# Mutating a nanobody against a Paenibacillus deaminase-domain protein

The target is a CMP/dCMP-type deaminase domain-containing protein from Paenibacillus.

Target sequence: MSRHKKFIAFCLKKARKNRIDNYRLAATIIKGGRVIAVGVNSNKAGCLIDPLYENKGVHAELDALCKLSEKQIKGSIMYVAGWSKANNMITSKPCPKCQEYMKKFDLKAVYYSMPNGEYEELTI

Starting nanobody, numbered sequentially rather than by an antibody scheme: QVQLVESGGGLVQAGDSLRLSCAASGRHFSMFTMGWFRQALGKEREFVAVIEQTGKTTYYTDSVKGRFTISRDNAKNTVYLQMNSLKPEDTAVYYCARQRDPLDDNLSEPSSYAYWGQGTQVTVSS

In silico complex, binder last:
């Protein structure tokens, strides 16, 4: 099993444990072969915990990134994975706004899950 | 709760320099764009400078380009505005602001900022 498939499978496990009544997404950030952050989507701000942001759900990608410094993010790899409400694996490609946000940091690569546990690399 | 506190304002002569500082409290400072805005007596608040999350990308209103430099220190939760070659037209209350939504790209609009400091007066005499 490739390293990317292993980390996608790990990310799928984290997403499954998310208790949101919606799509269940997770983002994991890897550096030096180790998981250094995990984020999940929520209907609340997650790690941002900001009253002005409270009525806008947070994406798993932002939830993971907000746990790290810029130095920790540099050169790291992000994996995104998720499940539909019906418990099917989905294509978990980051939305365009999350893609633009991620470009501001020096991530080495971003991968996202496909149905059946496969993955694709995000071109950013 | 996010609080922003500006300092470094004062009365100076045309041609002088000042450095403004903005200390931010609260979590996740490095997740947000920070900005400096100013408001002259009888005018609307206007964009001066903004700095994106990592400090690599900055934007300036035309009237301050080449004279003002925005910077940030994410380890100290602080944003700075170095103001050189000051002119009487720079006289205003200067406000530090933090972005509302980290995904918002309308960085020069005051409505894109949720938190504001109390302001610091800068007065430049001729």
């Amino acid at each position: 099993m490739s390293r990317h498939k292993k980390f996608i499978a790990f990310c799928l496990k984290k997403a499954r444990k998310n208790r949101i009544d919606n799509y269940r997404l997770a983002a994991t950030i890897i550096k030096g072969g180790r998981v250094i952050a995990v984020g999940v989507n929520s209907n609340k701000a997650g790690c941002l915990i900001d009253p002005l942001y409270e009525n806008k759900g947070v994406h798993a990608e932002l939830d993971a990134l907000c746990k790290l410094s810029e130095k920790q993010i540099k050169g790291s790899i992000m994996y995104v994975a998720g499940w539909s409400k019906a418990n099917n694996m989905i294509t978990s490609k980051p939305c365009p706004k999350c893609q633009e946000y991620m470009k501001k940091f020096d991530l080495k690569a971003v991968y996202y899950s496909m149905p059946n546990g496969e993955y694709e690399e995000l071109t950013i | 709760q996010v609080q922003l506190v500006e300092s470094g304002g004062g009365l100076v002569q045309a041609g002088d320099s000042l450095r403004l500082s903005c200390a931010a409290s609260g979590r996740h400072f490095s997740m947000f764009t920070m900005g400096w805005f100013r408001q002259a007596l009888g005018k609307e608040r206007e964009f001066v400078a903004v700095i994106e999350q990592t400090g690599k990308t900055t934007y300036y209103t035309d009237s301050v380009k080449g004279r003002f430099t925005i910077s940030r220190d994410n380890a100290k939760n602080t944003v700075y505005l170095q103001m050189n070659s000051l002119k009487p037209e720079d006289t205003a209350v200067y406000y530090c602001a933090r972005q509302r939504d980290p995904l918002d790209d309308n960085l020069s609009e005051p409505s894109s900022y949720a938190y504001w400091g109390q302001g610091t007066q800068v007065t430049v005499s001729s």

Every structure and binding outcome here comes from prediction, and none has been measured.

1. Is S30F a help, a hindrance, or neither for binding? A predicted help. In the binder's CDR1, serine makes no lasting contact, whereas phenylalanine reaches the target's L68, S69, E70, I73 and F105. The ring probably pays off by covering a partly hydrophobic patch. This mutant becomes the parent sequence.

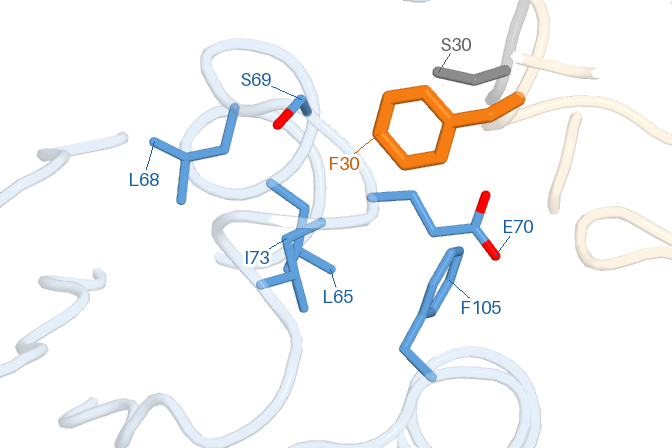
S30F beside target L68, I73 and F105, with the old side chain gray, the new one orange and target residues blue. Throughout, dashed lines are the polar contacts of just the one model drawn; the text counts only contacts that most of the models share.

2. L103V + Y115W: good idea or bad idea? Bad idea; predicted binding drops sharply, and the parent sequence stays. In CDR3, L103 nestles among target L62, K97, C98 and Y101, while Y115 hydrogen-bonds to target D50. Valine has less reach and tryptophan lacks the hydroxyl, but the mutant cannot be placed reliably, so either could be responsible.

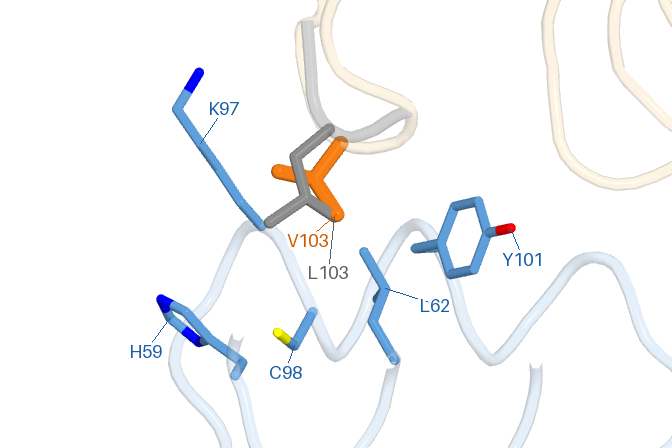
L103V with target L62, K97, C98 and Y101.

3. What happens to affinity when F30K + K56W is introduced? Predicted affinity falls steeply, and both mutations are discarded. No dependable complex emerges. Lysine puts a charge where the binder's F30 covers hydrophobic side chains, and tryptophan cannot keep CDR2's salt bridge to target D106. Both plausibly hurt.

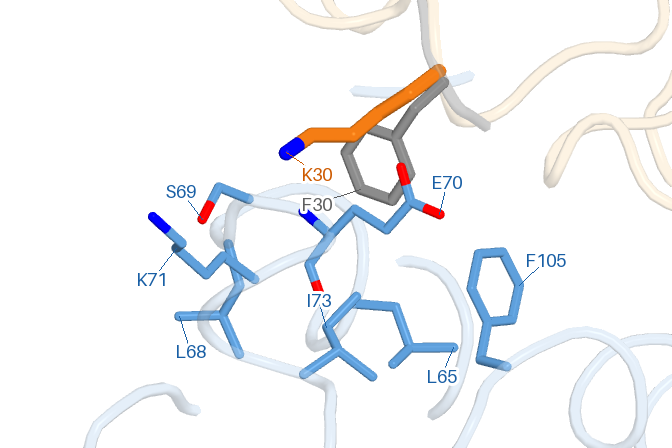
F30K laid onto the parent's pose, near target L68, E70, I73 and F105.

4. What is the verdict on F30S + D105T? A predicted hindrance, so the parent sequence stands. Serine gives up the patch around target I73, and binder Q53 loses touch with target F105. Binder position 105 has no stable contact either way, so undoing the first mutation is the likelier cause.

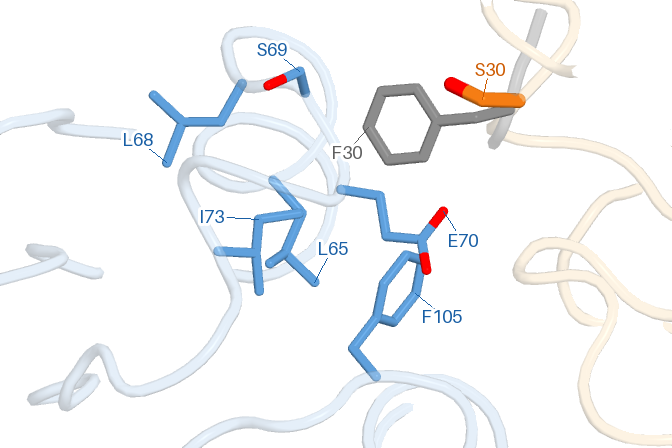
F30S with target L68, I73 and F105.

5. Is Q53E a good or bad idea for binding? Bad; modelled binding drops, and the mutation is left behind. This CDR2 residue trades a hydrogen bond to target K104 for a salt bridge, while binder F30 slips off target L68. Holding a charge against the target's aromatic Y101 and F105 may cost more than the bridge returns.

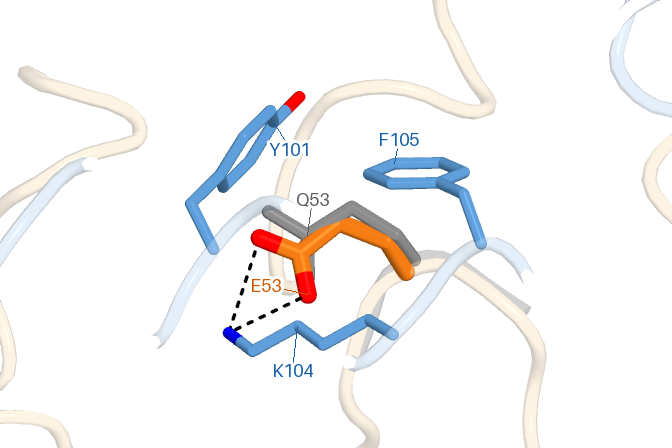
Q53E with target Y101, K104 and F105.

6. How does affinity respond to M31L + F32D + R100V? It is predicted to plunge, with no convincing pose, so the parent sequence remains. Binder M31 lies against target L48, L65, C66 and Y101, binder F32 also touches L48, and binder R100 pairs with target E54. Branching at 31, a charge beside L48 or the missing salt bridge could each contribute.

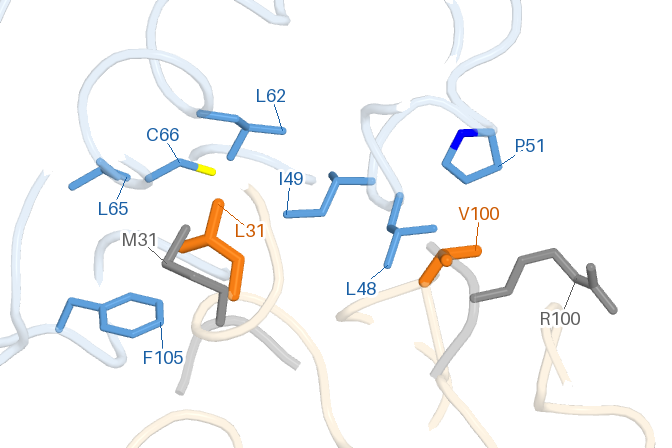
M31L and R100V with target L48, P51, L65 and C66.

7. Does F32I + D101Y help, hinder, or do neither? It hinders predicted binding and is dropped. Isoleucine still touches target L48, and the new tyrosine meets target I49 and Y53 at the price of a salt bridge to target K56. Binder P102 gains contact with L48, but hydrogen bonds to target C47 and K104 disappear, as does contact with target L68. The added nonpolar contact apparently fails to cover these losses.

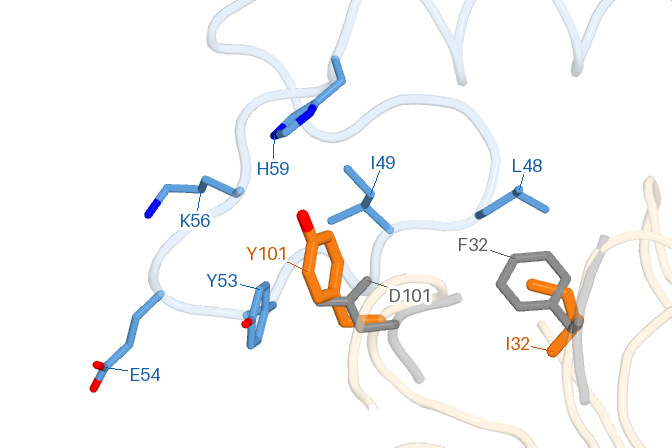
D101Y and F32I with target L48, I49, Y53 and K56.

8. H28S + P102S + L103W: good or bad for binding? Very bad, the prediction says, and the parent sequence is kept. Binder H28 hydrogen-bonds to the backbone of target C47 and C66, while P102 and L103 lean on target Y101. Serine may be too short at 28, or tryptophan too bulky at 103, but without a trustworthy pose these remain guesses.

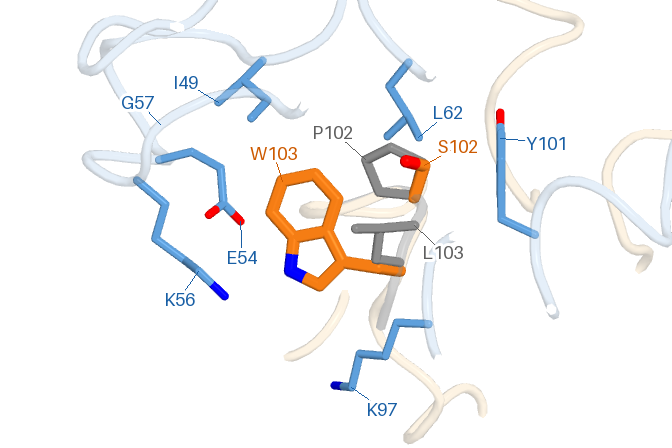
L103W and P102S laid onto the parent's pose, near target L62, K97 and Y101.

9. What happens to affinity with Q53R + T54N? Computed affinity falls a long way, and neither mutation is kept. Binder Q53 hydrogen-bonds to target K104, and T54 rests against target E70 and F105. The mutant's placement is uncertain, but arginine may repel K104, and asparagine offers F105 less nonpolar surface.

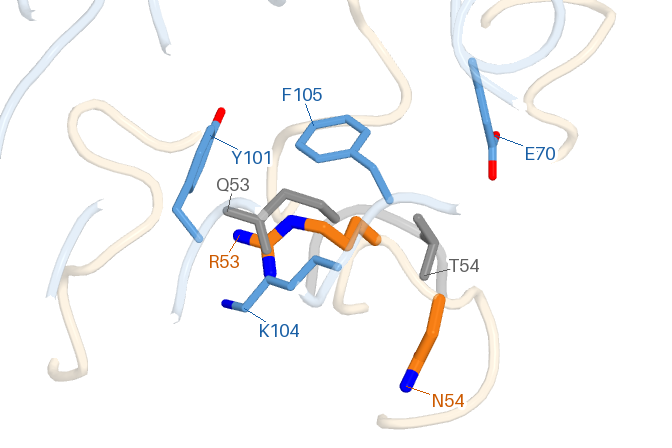
Q53R and T54N with target E70, K104 and F105.

10. Is Q53P + T54I + K56R a help, a hindrance, or neither? A predicted help, giving a new parent sequence. Proline touches target K104 and F105 without glutamine's hydrogen bond, and isoleucine keeps threonine's contacts with target E70 and F105. Arginine retains the salt bridge to target D106 and adds a hydrogen bond to the backbone of target K103, although binder F30 leaves target L68. Greasier cover for F105 and arginine's reach may both matter.

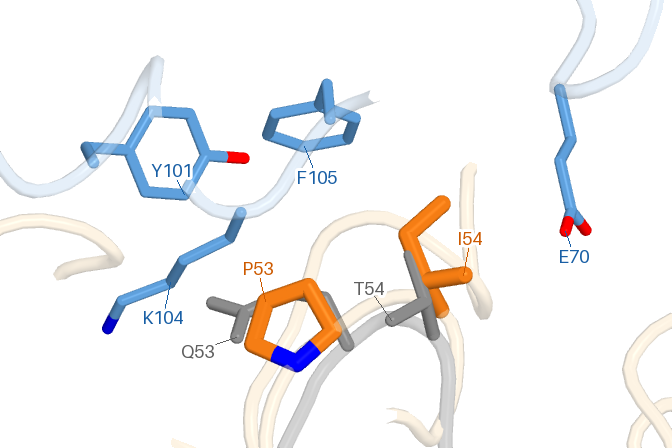
T54I and Q53P with target E70, K104 and F105.

11. P102Y + Y115I: good idea or bad idea? Bad idea; expected binding drops, so the parent sequence holds. Tyrosine at 102 adds target L48 and I49 to proline's contacts, but binder L103 loses target Y101, perhaps through crowding. Isoleucine at 115 only grazes target D50 and forfeits the hydrogen bond to it.

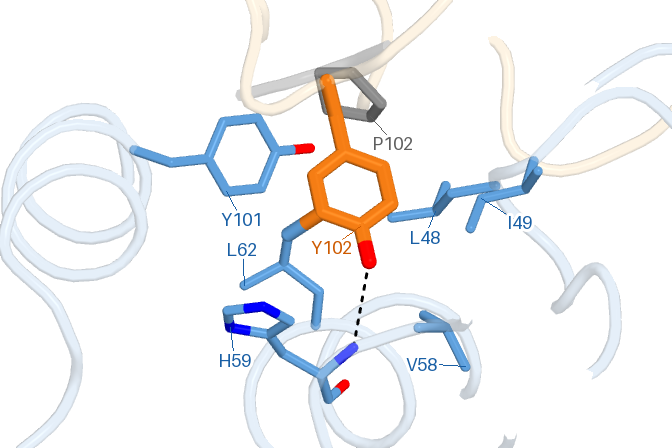
P102Y with target L48, I49, L62 and Y101.

12. What does R100M + A114M do to affinity? Predicted affinity holds about steady, and the parent sequence is unchanged. Binder M100 touches target Y53 as arginine does, and M114 meets target D50 and Y53 where alanine only brushes D50. Binder R56 also gains a hydrogen bond to the backbone of target K104. The contacts do not explain the lack of benefit.

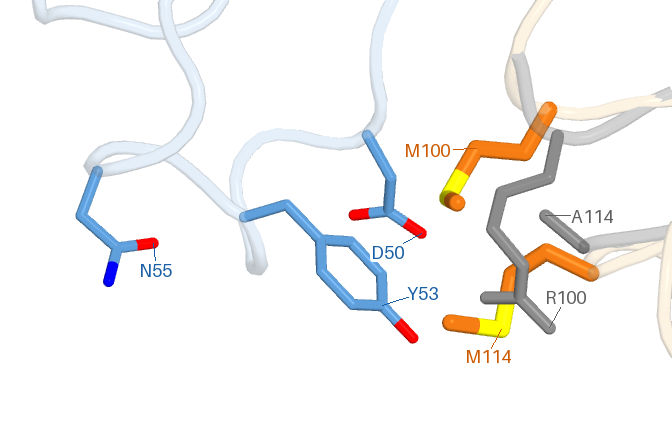
R100M and A114M with target D50, Y53 and N55.

13. Would you call H28N + D105T a help, a hindrance, or neither? A help to modelled binding, and both mutations carry forward. Asparagine keeps histidine's hydrogen bond to the backbone of target C66 but lets go of target C47. Binder 105 still has no steady partner, while binder R56 gains a hydrogen bond to the backbone of target K104. That bond also appears in the previous mutant, so the reason for the gain is unclear.

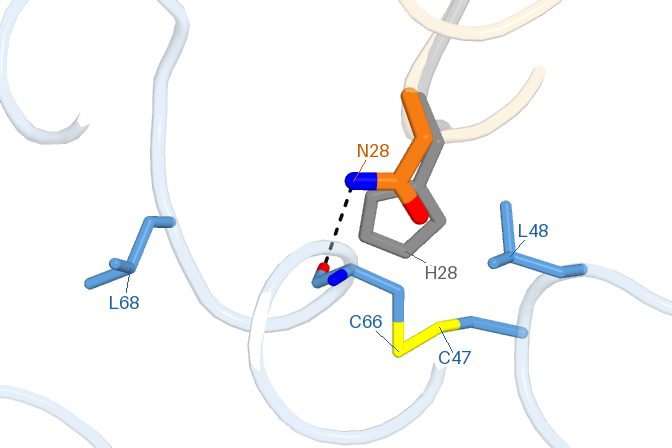
H28N with target C47, L48 and C66.

14. Is P102V + A114G a good or bad idea? Good; predicted affinity rises, and this becomes the parent sequence. Valine keeps proline's contacts with target L62 and Y101, touches target L48 and forms a backbone hydrogen bond with it, plausibly using the amide hydrogen that proline lacks. Glycine merely skims target D50, where alanine has no steady contact. Binder R100 gains a backbone hydrogen bond with D50 as binder Y115 loses its own bond there. Backbone pairing may explain the gain, though neither mutation is tested alone.

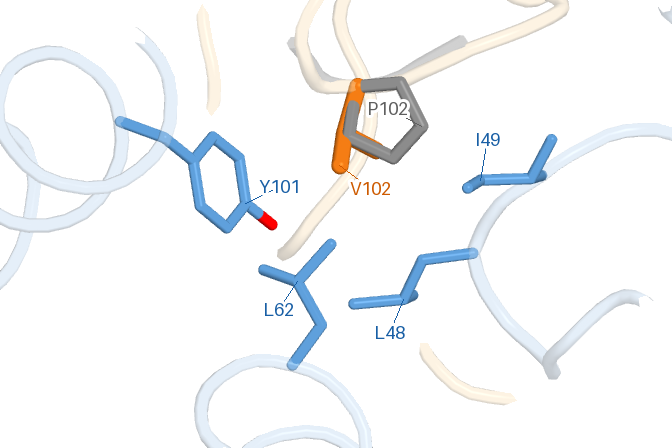
P102V with target L48, L62 and Y101.

15. What happens to affinity when F32N + R56K is introduced? It is predicted to fall, so the parent sequence stays. Asparagine loses phenylalanine's contact with target L48. Lysine keeps the salt bridge to target D106 but not the hydrogen bond to target K104. Binder V102 also loses its backbone bond with L48 and its contact with target L62, suggesting that the effects spread between loops.

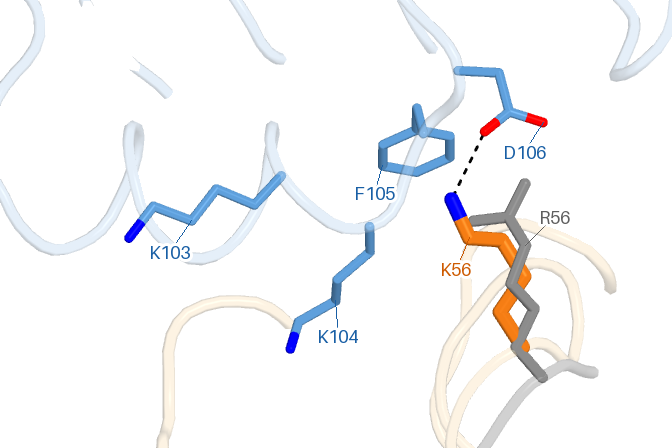
R56K with target K104, F105 and D106.

16. What is the verdict on L103E: help, hindrance, or neither? A severe predicted hindrance, and it is rejected. The binder's leucine sits among target H59, L62, K97, C98 and Y101, and with glutamate no reliable pose is found. Burying a charge in this largely nonpolar pocket is probably too costly, even with K97 nearby.

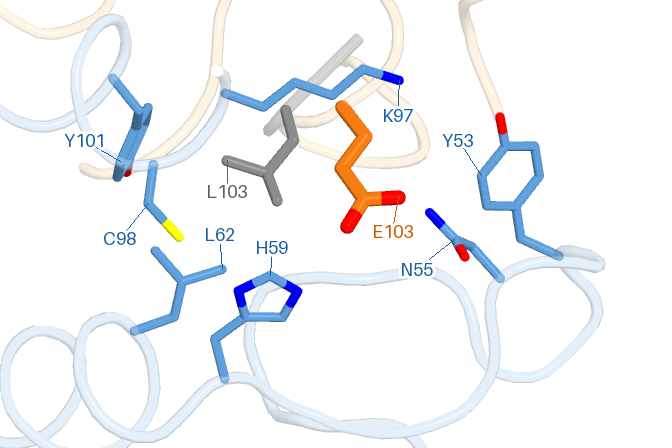
L103E laid onto the parent's pose, near target H59, L62, K97 and Y101.

The best design is mutant 14, predicted to bind far better than the start, with a confidently modelled interface. It carries H28N + S30F + Q53P + T54I + K56R + P102V + D105T + A114G.

Its sequence: QVQLVESGGGLVQAGDSLRLSCAASGRNFFMFTMGWFRQALGKEREFVAVIEPIGRTTYYTDSVKGRFTISRDNAKNTVYLQMNSLKPEDTAVYYCARQRDVLDTNLSEPSSYGYWGQGTQVTVSS

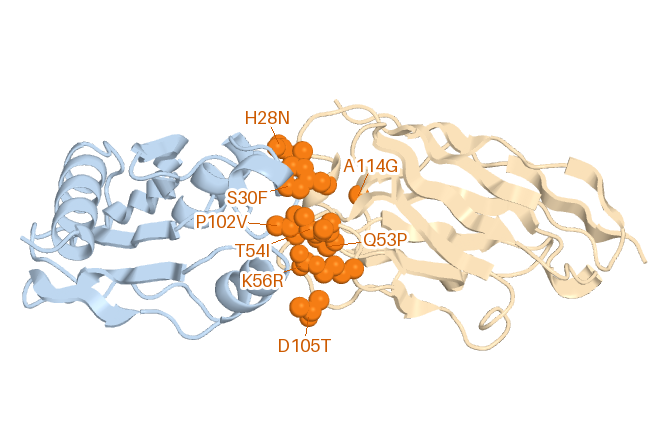
The final complex, with the target pale blue, the binder pale orange and side chains that differ from the start as orange spheres.

For this target, the predictions favor hydrophobic anchors: binder F30 against target I73 and F105, binder M31 and F32 around target L48, and binder L103 in the pocket by target L62 and Y101. In CDR2 they favor nonpolar P53 and I54 together with R56, which reaches target D106 and the nearby backbone. They also favor hydrogen bonds to the target's backbone from the binder's N28 side chain and its main chain at R100 and V102, though these preferences and the CDR2 set rest on combined mutations. They disfavor charge at binder positions 53 and 103, and mutants that replace F30 or F32 with polar residues. Extra contact from larger side chains in CDR3 does not by itself improve predicted binding.